Biochemist: The target is bacterial 3-oxoacyl-[acyl-carrier-protein] reductase FabG: MNLGLSGRRAAVAAASSGLGLAAARALAAEGARVAICGRDRERLGAAVRSLGDGARGVIADVGTPEGATAFVREAQDALGGVDVLVTNAGGPPPGGFATTPLDAYHAALDLNLMSTVAMCRAAVPAMQERGWGRVVAITSITVRQPIPTMILSNTARAGATGFLKTLALEVAKDGVTVNSLLPGFHATERLRTLRGGDWDKVAGEIPAGRVGDPADFGSFVAFLCSEQARFVTGSAIPVDGGEYAGLL

The starting nanobody, numbered sequentially along its chain, is: EVQLVESGGGLVQPGGSLTLSCAASGSTSGIDDMAWYRQAPGKKRELVAGISIDGSTLYMDSVKGRFTISRDNAKNSVYLQMNSLRAEDTAVYYCAADVLLRGSIFKAKLYWGQGTLVTVSS

Backbone model:
């Protein structure tokens, strides 16, 4: 299957490790030219080397709107434009209502809502002018089913989902699709350092009977960016082995 | 079960520095994001700083620029470097970790340490 991604220019945020890196790898494997960002120079350098000769790295902190905007602008300069935007960022700290001060919400909104808004504002107008674009936001399955320990993440990522849906409806006429992926538990490099037991035990509550493979997640990002996916927009798609049990 | 043990608290003069440490033990494979909280006398326990497993950090305005959170995933440990301490920073400091139970995101549970006292006074 030819996804039509050869020569497309992709900016993948917070992609020096984890699911962001998996997305960058899958896009590069399909022939896209990829720019990634991260805050750690050595980890970013290693990630860029693993993506092939044409890949570019940008030191940026997408946890601020300014850093998020700067990443996209630098990617546009390095690649000559951006056709595919994958938004991604780290998560805010855990906590509940009684223990979360009011100002923590501003920081969490910057990290997981305004980062996406800023990157889209920087990238999407040029996609509209060219009549082709792809936005994929990596969020979390907790957008569908919030968990009590993550009030900040729940709030920010649900807000981001509202923004993404609204954007999708407005830009669809311009050949731009906007979707989010809602990952469940995946076996990323970060989790390998914390692994003390059998993955079968860790996956016991997941209907698929396994944790997600980051490479498979990245392949699905690449498919959502394909020509074949041009009719898929405005969607928030679980990638969780069936862990979310709601019908819709 | 996960156990979290804080250390490094003590008495310090205004303007001074302390480093808090928190070590996790037990069933640590499910540990995800970690944070420091504090509880001043007569106040609610409130977030101070957080760090994701991939190193993304978040700070409350009252400590931003003075405190630095870091973690060592290999040691299952989180640290809080506290500089330019003020009397208002006097509190019991708690380490917290979000732990995925049986691999289920929907069964995540927040675990707490016993706390370590930081007193800032002349």

Structural biologist: Every structure and binding verdict here comes from prediction rather than measurement.

Biochemist: What do the replacements S56Y and D98L do in the first trial?

Structural biologist: The binder's Ser56, in CDR2, touches target Gly90, while Asp98, in CDR3, touches target Pro94 and hydrogen-bonds to Thr149. Predicted binding is stronger, making this the current lead. Tyr56 also reaches target Arg39, and Leu98 keeps Pro94 but loses Thr149. Broader aromatic contact or a nonpolar neighbor for the proline could help, but their effects aren't separated.

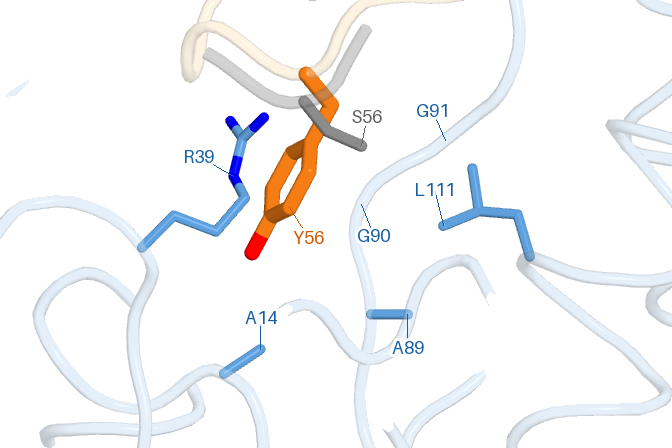
S56Y near target Arg39, Gly90 and Leu111, with the old side chain gray, the new one orange and target residues blue. The close-ups each come from a single predicted structure, whose polar contacts are dashed; the description keeps to bonds found in a majority of the models.

Biochemist: What about G50D?

Structural biologist: Gly50, in CDR2, just grazes target Pro93. Predicted binding becomes far weaker, and the complex cannot be placed reliably. Possibly there is no room for a charged side chain beside the target's prolines.

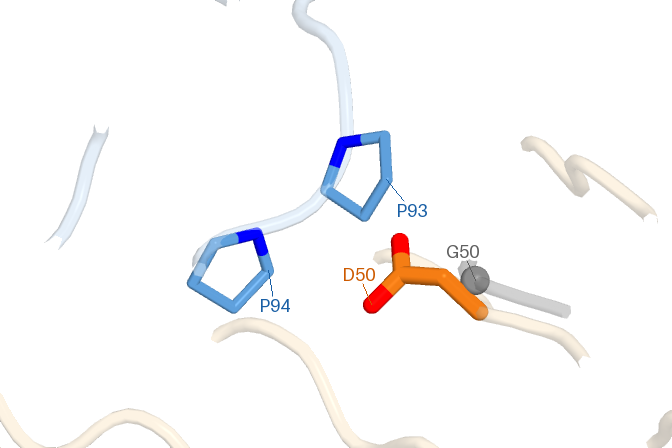
G50D beside target Pro93 and Pro94.

Biochemist: And L58M?

Structural biologist: Leu58, in CDR2, rests against target Pro92, Pro93 and Ala107. Methionine gives stronger predicted binding and is carried forward. Its partners are the same, so the contacts don't explain the gain, though a flexible, unbranched chain may fit this nonpolar patch better.

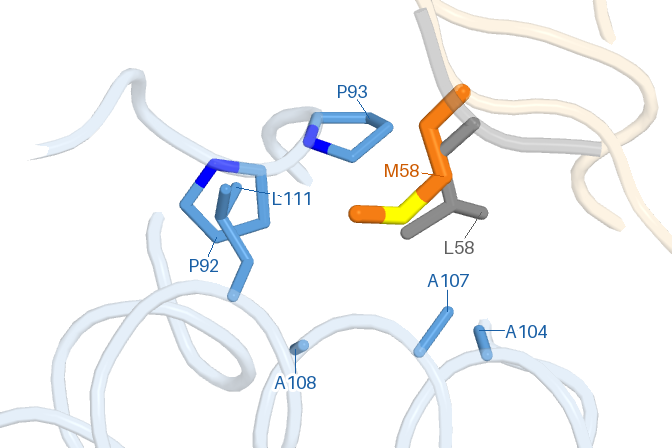
L58M with target Pro92, Pro93 and Ala107.

Biochemist: How does Y56N fare together with R102S?

Structural biologist: In the current lead, Tyr56 touches target Arg39, Gly90 and Leu111, and CDR3's Arg102 forms a salt bridge with target Glu205. Predicted binding is about the same, and neither replacement is kept. Asn56 only brushes Arg39 and Gly90, while Ser102 touches Glu205 without the bridge. Neither the ring nor that bridge seems essential, although opposing effects could cancel.

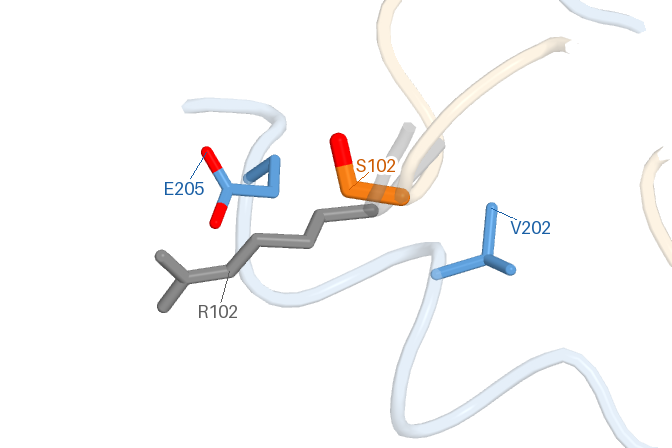
R102S near target Val202 and Glu205.

Biochemist: What happens with F106L?

Structural biologist: Phe106, in CDR3, sits among target Ile141, Gln145, Ile147, Glu243 and Tyr244. Here predicted binding is stronger, so leucine joins the current lead. It trades Ile147 for target Thr142 and makes a backbone hydrogen bond to Glu243. Elsewhere, binder Thr28, Leu101 and Ile105 gain contacts with target Arg195, Glu205 and Ile141, respectively, while some CDR2 contacts disappear. The smaller side chain may let the loop settle better.

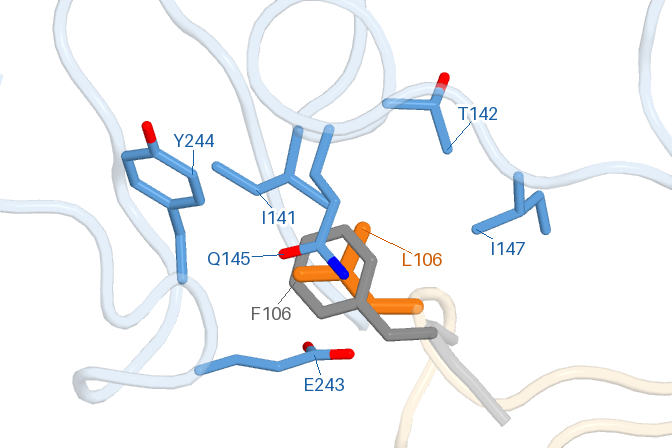
F106L among target Ile141, Thr142, Gln145, Ile147, Glu243 and Tyr244.

Biochemist: And L106Y at that same position?

Structural biologist: Binder Leu106 touches target Ile141, Thr142, Gln145, Glu243 and Tyr244. With tyrosine, predicted binding is weaker. It hydrogen-bonds to Ile141's backbone and reaches target Ile147, but loses Thr142 and the backbone bond to Glu243. Both aromatic residues trail leucine, suggesting that a ring is too bulky here.

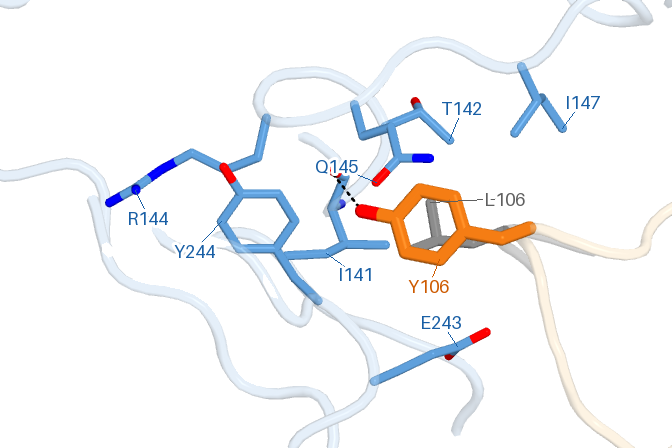
L106Y with target Ile141, Thr142, Ile147 and Glu243.

Biochemist: What comes of pairing G55H with I105N?

Structural biologist: Gly55, in CDR2, has no consistent target partner. Ile105, in CDR3, lies against target Ile141, Gly184 and Phe185, with a backbone hydrogen bond to Glu243. The pair yields weaker predicted binding. His55 hydrogen-bonds to target Arg190, while Asn105 loses Ile141. A polar amide may suit that hydrophobic spot poorly, but either replacement could be responsible.

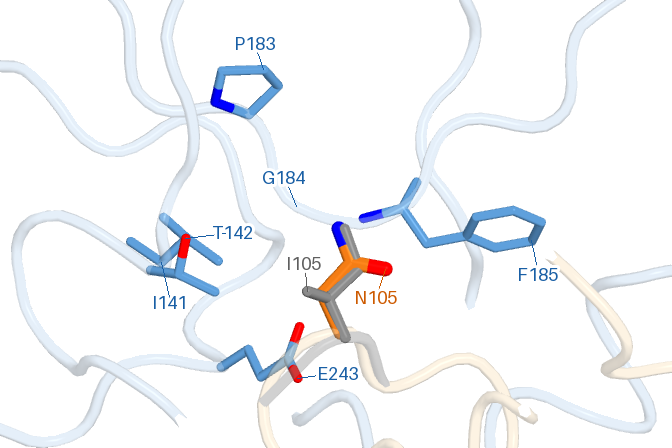
I105N near target Ile141, Gly184, Phe185 and Glu243.

Biochemist: How about M58L with L110Q?

Structural biologist: Binder Met58 covers target Pro92, Pro93 and Ala107, and CDR3's Leu110 touches target Pro94 and Thr149. Predicted binding is far weaker. Leu58 loses Pro92, and Gln110 loses Pro94, so thinner coverage of the prolines is a plausible cause. Leucine also trails methionine at 58 in the earlier trial, but glutamine's share is not isolated.

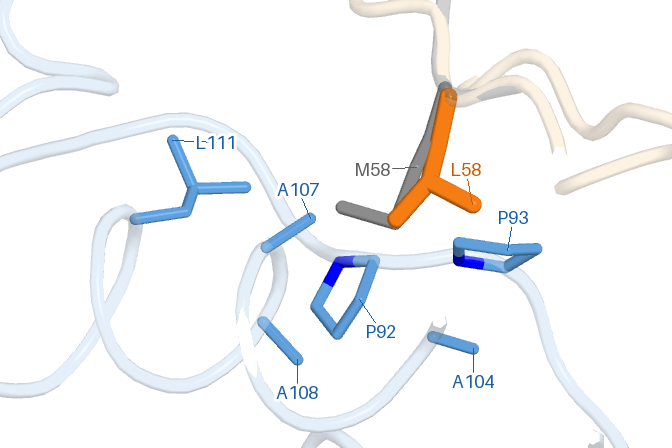
M58L beside target Pro92, Pro93 and Ala107.

Biochemist: What does S29R do?

Structural biologist: Ser29, in CDR1, makes only glancing contact with target Arg195 and Trp199. Predicted binding is essentially unchanged, so serine stays. Arginine lies against Trp199 and forms backbone-mediated hydrogen bonds with Arg195. The cost of ordering a long, positive side chain near another arginine may offset those gains.

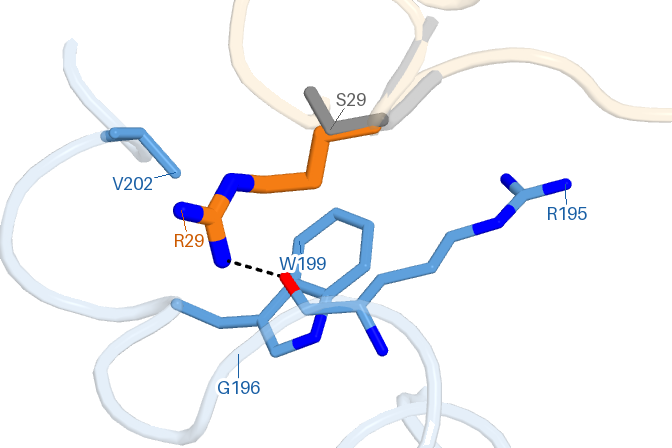
S29R near target Arg195 and Trp199.

Biochemist: And R102Y combined with I105H?

Structural biologist: In the current lead, Arg102 touches target Glu205, and Ile105 meets target Ile141, Gly184 and Phe185. This trial gives weaker predicted binding. Tyr102 retains Glu205, while His105 hydrogen-bonds to Phe185's backbone but loses Ile141. Binder Leu106 also loses target Thr142. The echo of Asn105 suggests that position 105 prefers a nonpolar side chain, though neither replacement there is tested alone.

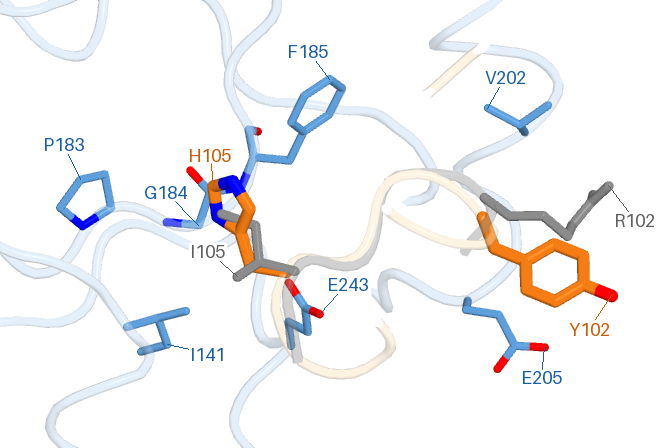
I105H and R102Y with target Ile141, Phe185, Glu205 and Glu243.

Biochemist: Where does D54L leave things?

Structural biologist: Asp54, in CDR2, scarcely reaches target Arg43. Predicted binding comes out weaker. Leu54 touches target Arg190, but binder Thr28 loses its backbone hydrogen bond to target Arg195. An acidic residue may suit this arginine-rich area better than a hydrophobic one.

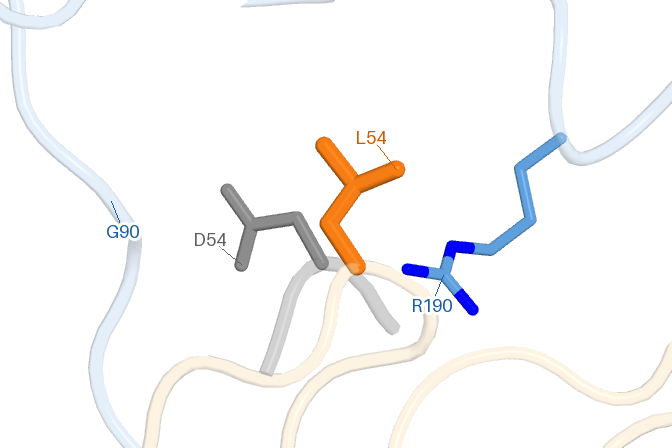
D54L near target Gly90 and Arg190.

Biochemist: What about A108S?

Structural biologist: Ala108, in CDR3, lightly brushes target Ile147 and Thr149. Predicted binding holds about level, and alanine remains. Serine makes the same faint contacts, so its hydroxyl apparently adds little.

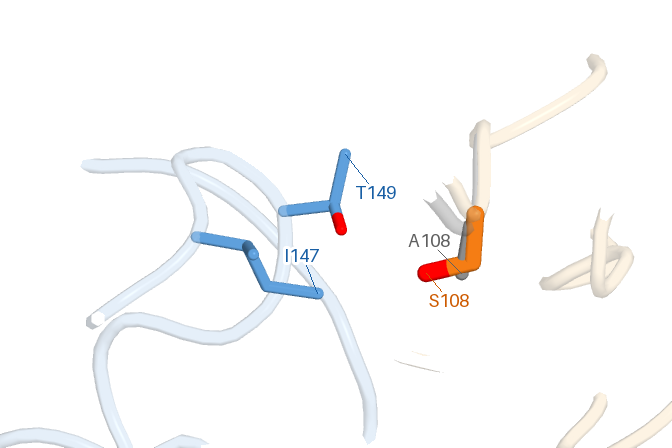
A108S beside target Ile147 and Thr149.

Biochemist: How does D33N compare?

Structural biologist: Asp33, in CDR1, rests on target Pro94. There is no appreciable change in predicted binding, so the current lead stands. Asn33 keeps that contact and adds a hydrogen bond to the backbone of target Pro92. That bond may merely replace one with water.

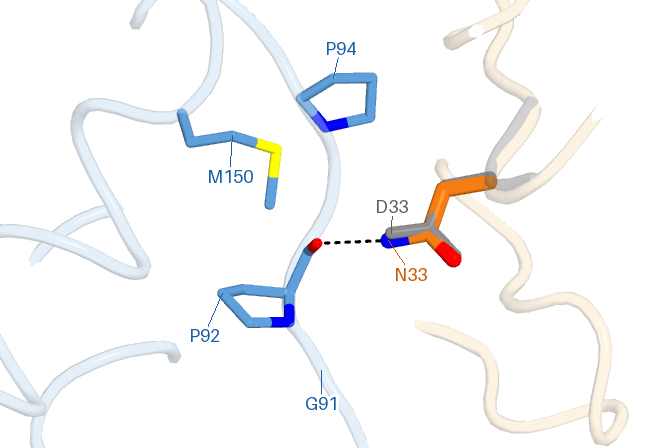
D33N near target Pro92 and Pro94.

Biochemist: And S104K?

Structural biologist: Ser104, in CDR3, touches target Glu205 and hydrogen-bonds to Glu243. Lysine makes predicted binding weaker. It touches both glutamates and bonds to Glu205's backbone, but the Glu243 hydrogen bond goes, as does binder Lys107's salt bridge with Glu205. Despite its complementary charge, the long side chain probably disturbs an existing polar network.

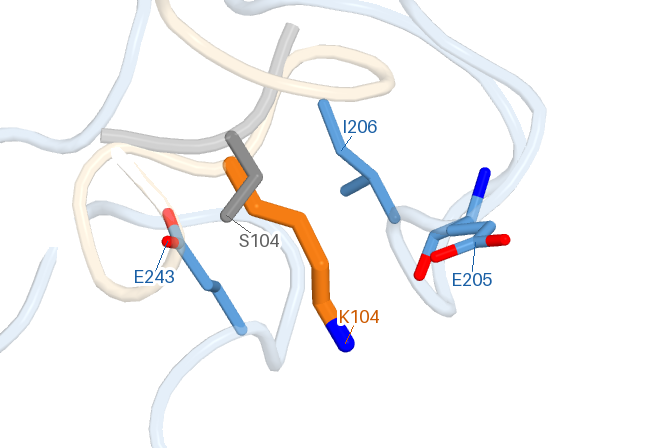
S104K with target Glu205, Ile206 and Glu243.

Biochemist: Which design is best overall?

Structural biologist: The one carrying S56Y, L58M, D98L and F106L. Its interface is confidently modelled, and its predicted binding is far stronger than the starting nanobody's. Its sequence is: EVQLVESGGGLVQPGGSLTLSCAASGSTSGIDDMAWYRQAPGKKRELVAGISIDGYTMYMDSVKGRFTISRDNAKNSVYLQMNSLRAEDTAVYYCAALVLLRGSILKAKLYWGQGTLVTVSS

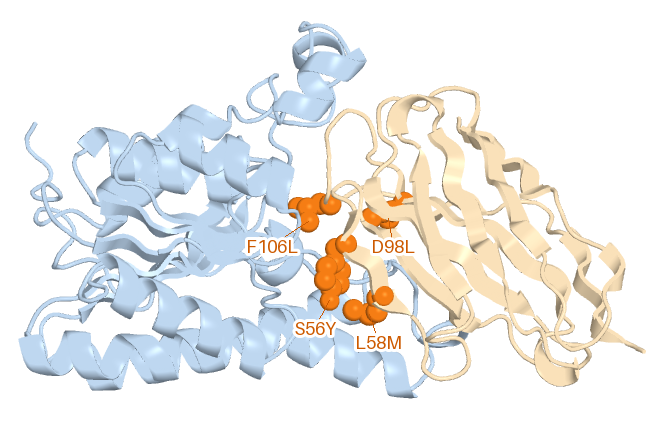
The whole final complex, with the target pale blue, the binder pale orange and side chains that differ from the start as orange spheres.

Biochemist: So what does this target want from a binder?

Structural biologist: The predictions favor nonpolar coverage of the target's Pro92 to Pro94 stretch, with binder methionine at 58 and probably leucines at 98 and 110, though those leucines are judged only in paired replacements. The binder's framework residues Tyr37, Leu47 and Met60 extend this surface toward target Thr99 and Pro101, but are never varied. Binder Tyr56 reaches target Arg39 and Leu111 without appearing indispensable.

Around target Ile141, Phe185 and Glu243, the predictions favor aliphatic CDR3 residues: leucine over phenylalanine or tyrosine at 106, and probably isoleucine at 105. Beside them, a small serine at 104 hydrogen-bonds to target Glu243 while binder Lys107 pairs with target Glu205.

They disfavor aspartate in place of binder Gly50, leucine at 54 and lysine at 104, and, less certainly, polar residues at 105 and 110. Extra hydrogen bonds from positions 29 and 33 bring no predicted gain, so a close nonpolar fit appears to matter more than added polar contacts.